# A nanobody against a DUF771 domain-containing protein

The starting design is a 116-residue nanobody that sits against a DUF771 domain-containing protein, touching it with all three CDR loops and part of its framework. All structures and changes in binding described here are computed, not measured.

Target sequence: MNLLNERALKALIEQTIKEQRSSLEEDLTGRTIGINEFRRKYCGGKSPEWVRTVIFDRFPEVDYTNGGWVVNPHRAEGSRGTIIFERRAAKWMESHQLDIDWNERLAK

Starting nanobody: QLQLVESGGGLVQAGGSMRLSCAASGSIINYIMGWHRQAPGKQRELVAAILYGTTVYDDSVKGRFTISRDNTKNTVYLQMNSLKVEDTAVYYCARTPPFDLSLTYWGQGTQVTVSS

Modelled complex:
């Protein structure tokens, strides 16, 4: 992407924030956290594999590519690590406590 | 894994209209969706982009082109009116995350040829 295209896309982002009080501003200005902070803070210390399987795979809507709040839920090859937009994650976790199978054990 | 498939290109006479479509294999809701074009011997340039309901256009196409999207079909459109010979190019669909512009995915492109 060349510099002229980048300027236009950045202007689009800024205008979008002005026109919509949206999760976009929260995603761009709020905290991002990794899998280890997420599992300790929101998942009772469950392992990264447990979180990716029982939460990320079970609820495909959390994937950023599906409109959600987790980028690279399984650390795709050649990309950045897992990135979690904390404010959206916290809201989602609070509203889905009863939907999560907290007693599920992964096969080893 | 992501697929962006452009369609709707072809040959059209100057002054005519054409609509391009880009079907994505996943949700487009959080992403900047864009149309870029590359004429022979030139660099690829942004034509139009949309993020949620906000749009941006290159000055050369303002008032003639309209970008829109249908989130239920994961599809973005480019309506091109009052076409000019200088609009002749390969048109590429692009998906760009607003948190990292370097992670743009490109479609394969569709040829648009405007004849006089």
């Amino acid at each position: 992407m060349n510099l002229l295209n980048e300027r236009a896309l950045k202007a689009l982002i800024e205008q979008t924030i002005k026109e919509q009080r949206s999760s976009l501003e929260e995603d761009l200005t709020g905290r991002t956290i990794g899998i280890n902070e997420f599992r300790r803070k929101y998942c009772g210390g469950k392992s990264p594999e447990w979180v990716r399987t029982v939460i990320f795979d079970r609820f495909p809507e959390v994937d950023y590519t599906n409109g959600g709040w987790v980028v690279n839920p399984h650390r795709a090859e050649g990309s950045r690590g897992t990135i979690i937009f904390e404010r959206r994650a916290a809201k989602w976790m609070e509203s889905h406590q009863l939907d999560i199978d907290w007693n599920e054990r992964l096969a080893k | 894994q992501l697929q962006l498939v452009e369609s709707g290109g072809g040959l059209v006479q100057a002054g005519g209209s054409m609509r391009l479509s880009c079907a994505a294999s996943g949700s487009i809701i959080n992403y900047i969706m864009g149309w870029h074009r590359q004429a022979p011997g030139k660099q690829r340039e942004l034509v139009a982009a949309i993020l949620y309901g906000t749009t941006v256009y290159d000055d050369s196409v303002k008032g003639r082109f309209t970008i829109s999207r249908d989130n239920t079909k994961n599809t973005v459109y480019l309506q091109m009116n009052s076409l000019k010979v200088e609009d002749t190019a390969v048109y590429y669909c692009a998906r760009t995350p607003p948190f990292d512009l370097s992670l743009t995915y490109w479609g394969q492109g569709t040829q648009v040829t405007v004849s006089s």

Numbering is sequential along each chain and follows no antibody scheme. The binder's Ile32, Leu51, Thr54 and Val56 cover a target helix bearing Leu9, Leu12, Ile13 and Thr16. CDR1 also meets the target loop around Tyr64 and Thr65, while CDR3 reaches both regions and the target's Arg80. Each mutant is made from the current lead, the best design so far, and compared with it.

## CDR3

Can you tell whether Phe99→Thr improves or worsens predicted binding? It worsens it. The binder's Phe99 rests against the target's Tyr64, Val71 and Phe85, a hydrophobic patch well suited to an aromatic ring. Threonine is probably too small and polar to fill that space, though the mutant cannot be placed reliably enough to tell its contacts.

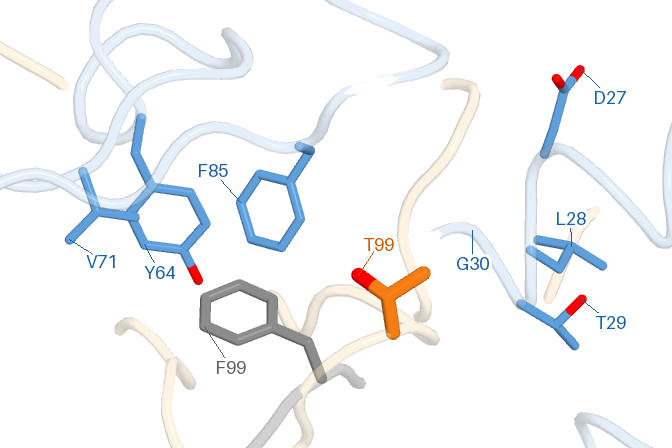
Phe99→Thr, with the old side chain in gray, the new one in orange and target residues, including Tyr64, Val71 and Phe85, in blue. Here and below, any dashes link polar atoms that lie close in one sampled model; the discussion ignores those that don't recur across predictions.

Is the Asp100→Phe mutant expected to lose affinity? Yes, predicted affinity falls. The binder's Asp100 forms a salt bridge with the target's Arg80, which an uncharged ring cannot reproduce. Losing that pairing is a plausible cause, although how the mutant sits is uncertain.

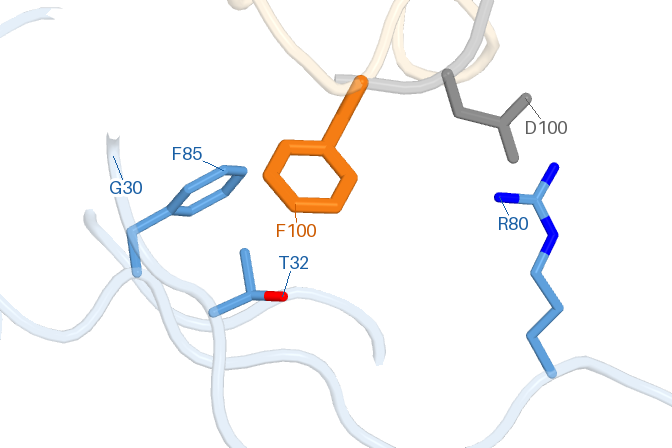
Asp100→Phe with the target's Gly30, Thr32, Arg80 and Phe85.

Tighter or looser modelled binding after Thr104→Pro? Neither, really, so threonine stays. It touches the target's Met1, whereas proline finds no lasting partner. Nearby, the binder's Leu101 trades the target's Glu6 for Leu9 and Ile13. Either the Met1 contact matters little or such shifts make up for it.

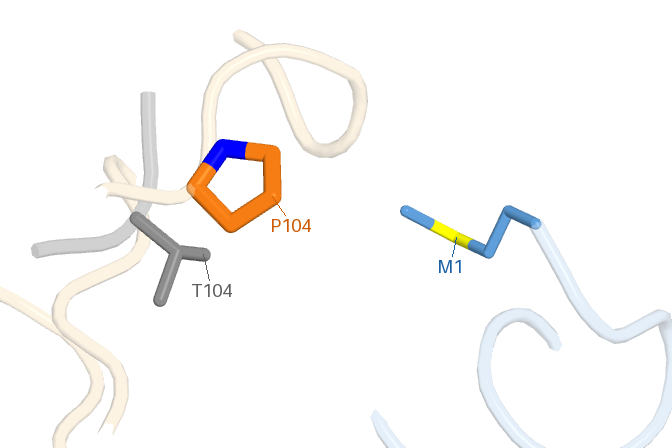
Thr104→Pro beside the target's Met1.

Does Arg95→Lys improve or worsen predicted binding? Neither; it looks neutral and is not kept. Arginine only grazes the target's Thr65, and lysine makes no consistent contact. Exchanging one long, positive side chain for another probably changes little at so loosely engaged a position.

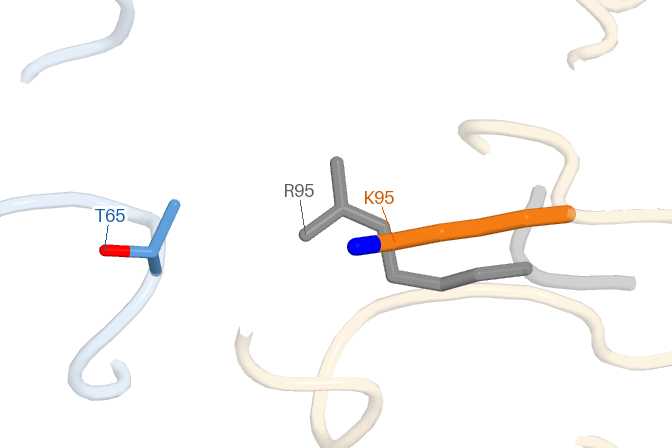
Arg95→Lys beside the target's Thr65.

Does Phe99→Asn cost the binder predicted affinity? Yes, it does. The mutant has no dependable placement, but a small polar amide seems a poor substitute for a ring against the target's Tyr64, Val71 and Phe85. As with threonine, the result suggests that this patch needs hydrophobic bulk.

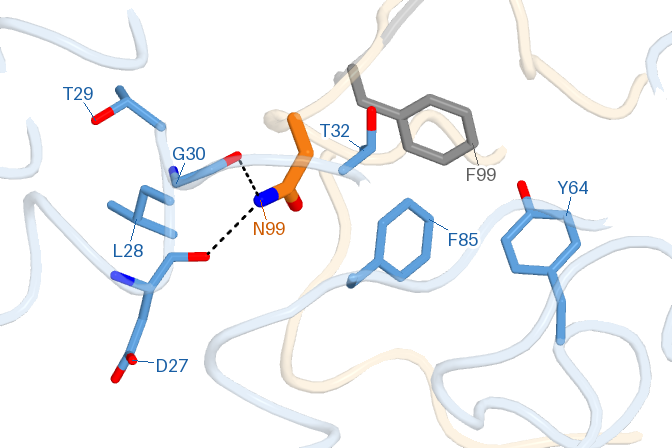
Phe99→Asn among target residues including Asp27, Leu28, Tyr64 and Phe85.

## Along the target helix

Is binding predicted to be tighter or looser after Ala49→Arg in CDR2? Looser. The binder's alanine lies just within reach of the target's Leu9 and Leu12. Arginine may crowd that space and push a charge against hydrophobic side chains, though the mutant's position on the target is unresolved.

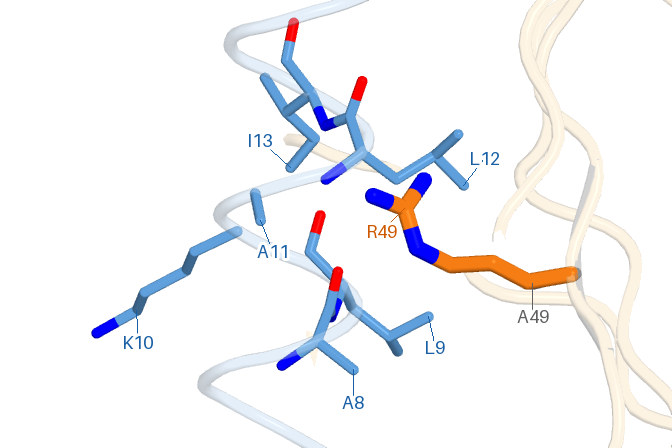
Ala49→Arg laid onto the earlier design's pose, with target residues Ala8 through Ile13.

Would you expect Leu51→Tyr in CDR2 to help or harm binding? Neither; the prediction is about the same, and leucine stays. Tyrosine keeps leucine's contacts with the target's Leu12, Ile13 and Thr16 and extends to Leu28. However, binder Ile32 leaves target Leu12, and binder Pro98 leaves target Leu24, which may cancel the benefit of the longer reach.

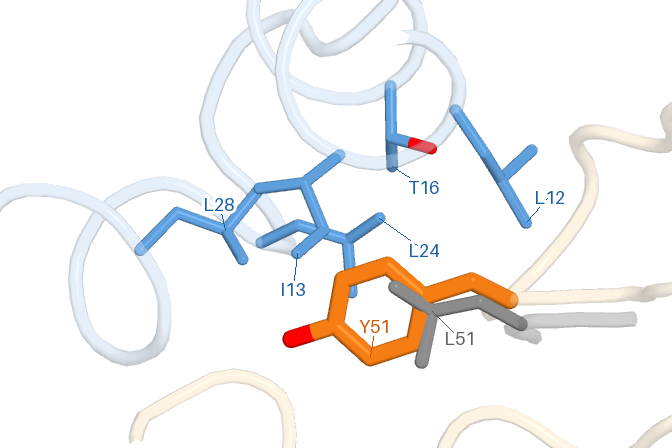
Leu51→Tyr with the target's Leu12, Ile13, Thr16, Leu24 and Leu28.

Does the CDR3 mutant Leu101→Arg lose affinity? Yes, a loss is predicted. Leucine lies against the target's Glu6 and Lys10, presumably along the hydrocarbon parts of their side chains. Arginine could in principle pair with the glutamate, but it might also repel the lysine or pack less neatly. No trustworthy arrangement emerges to settle the matter.

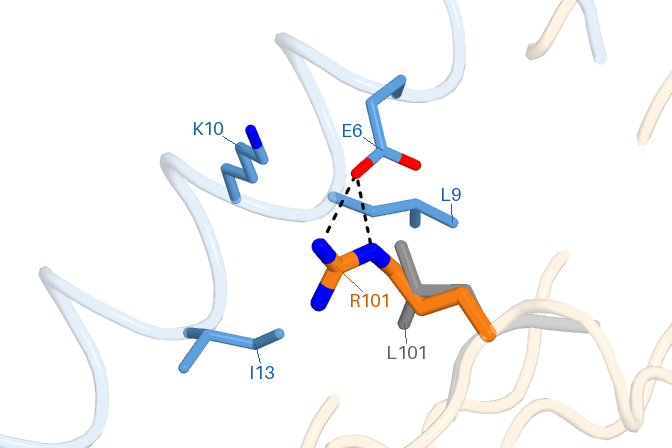
Leu101→Arg with the target's Glu6, Leu9, Lys10 and Ile13.

Tighter or looser binding after Tyr52→Leu in CDR2? Tighter, as modelled, and this mutant becomes the current lead. Tyrosine touches the target's Thr16 and Leu24; leucine keeps Thr16 and exchanges Leu24 for Gln20. The smaller side chain may fit better at the end of the helix. Elsewhere, binder Ser27 swaps its backbone hydrogen bond with target Thr65 for packing, and binder Thr104 leaves target Met1.

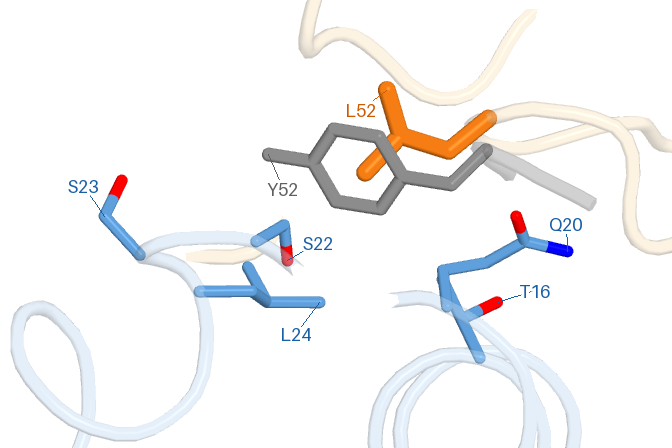
Tyr52→Leu with target residues including Thr16, Gln20 and Leu24.

## The target loops around Tyr64 and Arg80

Can you tell whether Arg95→Asn in CDR3 improves or worsens predicted binding? It improves it, and Asn95 joins Leu52 in the current lead. Arginine has no stable partner here, while asparagine hydrogen-bonds to the target's Arg80 through both backbone and side chain. The binder's Pro97 and Leu103 also engage Arg80, and its Phe99 gains the target's Ile83. Removing a positive charge may let CDR3 settle around the target's arginine, which would fit the neutral result with lysine.

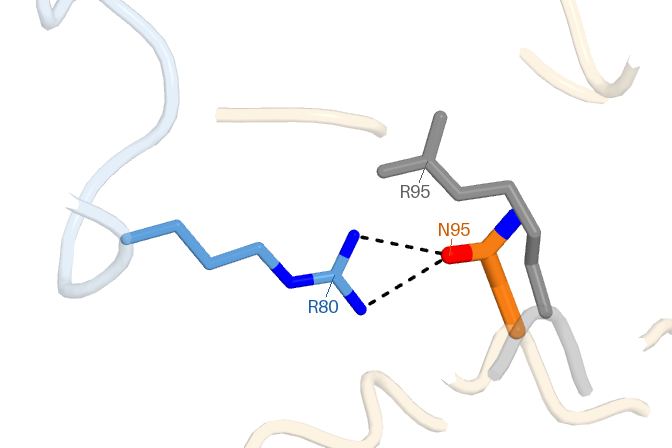
Arg95→Asn beside the target's Arg80.

Does the CDR1 mutant Tyr31→Val lose affinity? Yes, the predicted loss is large. Tyrosine spans the target's Tyr64 and Thr65, but valine reaches only Tyr64. Backbone hydrogen bonds from binder Leu52 to target Gln20 and from binder Leu103 to target Arg80 also disappear, suggesting that the ring helps seat the wider interface.

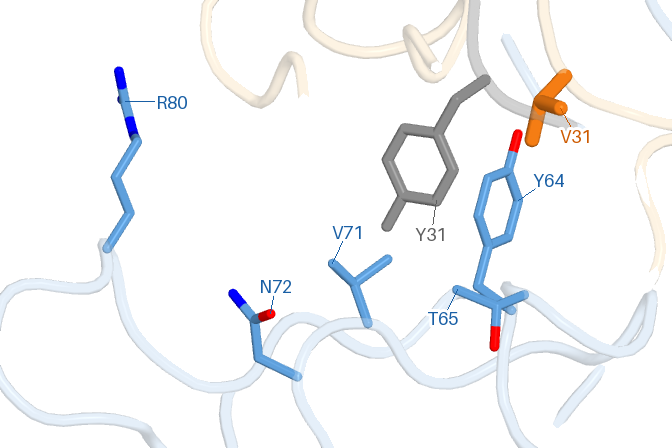
Tyr31→Val with target residues including Tyr64, Thr65 and Arg80.

Is modelled binding tighter or looser after Ile29→Tyr in CDR1? Far tighter, so Tyr29 is carried into the current lead. Isoleucine touches the target's Thr65, while tyrosine covers both Thr65 and Asn66. A broad ring with a polar tip may suit this polar stretch of loop, although the modest change in contacts does not fully explain so large a gain.

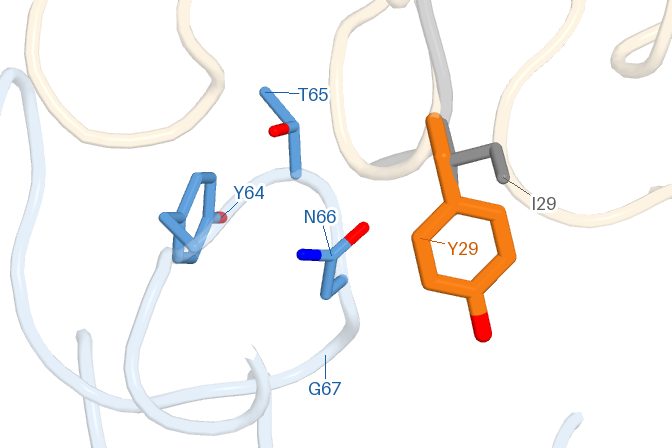
Ile29→Tyr with the target's Tyr64, Thr65, Asn66 and Gly67.

Does Phe99→Lys in CDR3 improve or worsen computed binding? It worsens it greatly. In the current lead, the ring nestles among the target's Tyr64, Val71, Ile83 and Phe85. The lysine mutant cannot be positioned with any certainty, but losing the ring and bringing a charge to this hydrophobic patch are both likely to be costly.

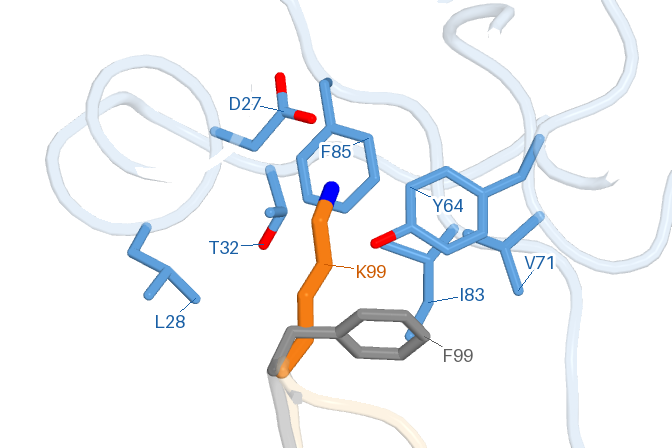
Phe99→Lys laid onto the earlier design's pose, with target residues including Tyr64, Val71, Ile83 and Phe85.

## CDR2 beside the target's Leu12

Does the Val56→Lys mutant lose affinity? No, predicted affinity is preserved, and the current lead is unchanged. Valine touches the target's Leu12, and lysine adds Ala8 and Ala11. Its hydrocarbon stem may lie along the helix with the charge left in water, but the added contact brings no clear advantage.

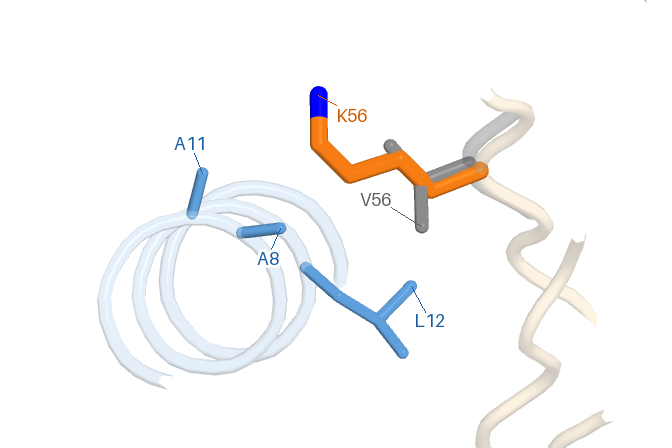
Val56→Lys with the target's Ala8, Ala11 and Leu12.

Tighter or looser predicted binding after Val56→Trp? Neither, really, so valine remains. Tryptophan keeps the contact with the target's Leu12 and adds Ala8. Elsewhere, binder Gln1 gains a backbone hydrogen bond to target Glu77, while binder Asn30 loses one to target Tyr64. Tolerance of such different side chains suggests that position 56 lies at a roomy edge.

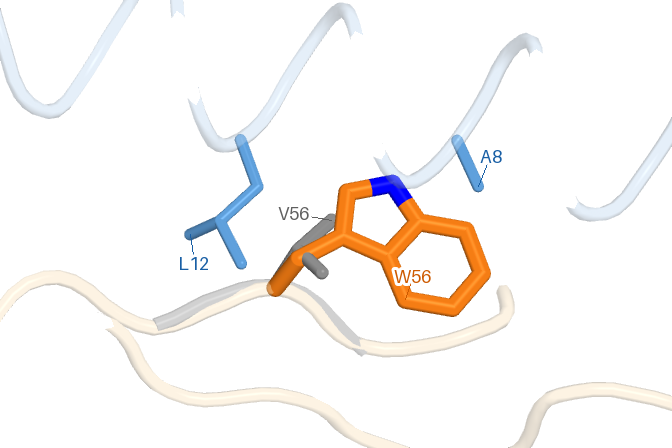
Val56→Trp with the target's Ala8 and Leu12.

## CDR1 beside the target's Tyr64

Can you tell whether Tyr31→Trp improves or worsens predicted binding? It worsens it sharply, and tyrosine stays. Tryptophan gives up the target's Tyr64 and Thr65 for Val71 and Arg80. The binder's Asn30 and Leu52 lose backbone hydrogen bonds, and its Ile32 leaves the target's Leu12. Since smaller valine also fares badly, the site appears to need tyrosine's particular size and shape.

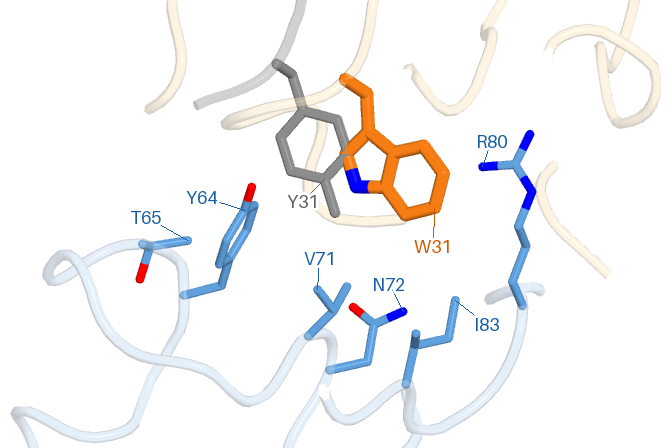
Tyr31→Trp with target residues including Tyr64, Thr65, Val71 and Arg80.

## The whole interface

The best design overall is Ile29→Tyr/Tyr52→Leu/Arg95→Asn. It is predicted to bind far better than the starting nanobody, and its interface is modelled with confidence.

Final sequence: QLQLVESGGGLVQAGGSMRLSCAASGSIYNYIMGWHRQAPGKQRELVAAILLGTTVYDDSVKGRFTISRDNTKNTVYLQMNSLKVEDTAVYYCANTPPFDLSLTYWGQGTQVTVSS

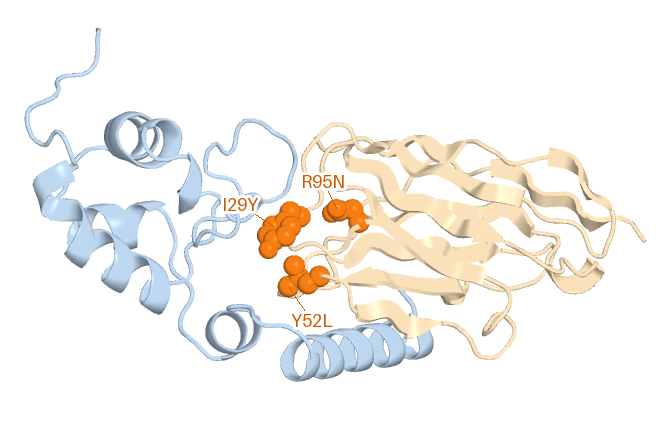
The whole final complex, with the target in pale blue, the binder in pale orange and the side chains that differ from the start as orange spheres.

Against this target, the predictions favor aromatic residues facing its loops: binder Phe99 in the patch formed by target Tyr64, Val71, Ile83 and Phe85, and binder Tyr29 and Tyr31 along the target's Tyr64 to Asn66. Near the target's Arg80, they favor a neutral hydrogen-bonding asparagine at binder position 95 and retaining the acidic Asp100. Along the target helix, they favor compact nonpolar side chains at the binder's Ala49, Leu52 and Leu101.

Extra bulk at binder positions 51 and 56 is tolerated but brings no predicted gain. The changes to avoid, by these predictions, are small polar or charged replacements for the binder's Phe99, valine or tryptophan at 31, phenylalanine at 100, and arginine at 49 or 101.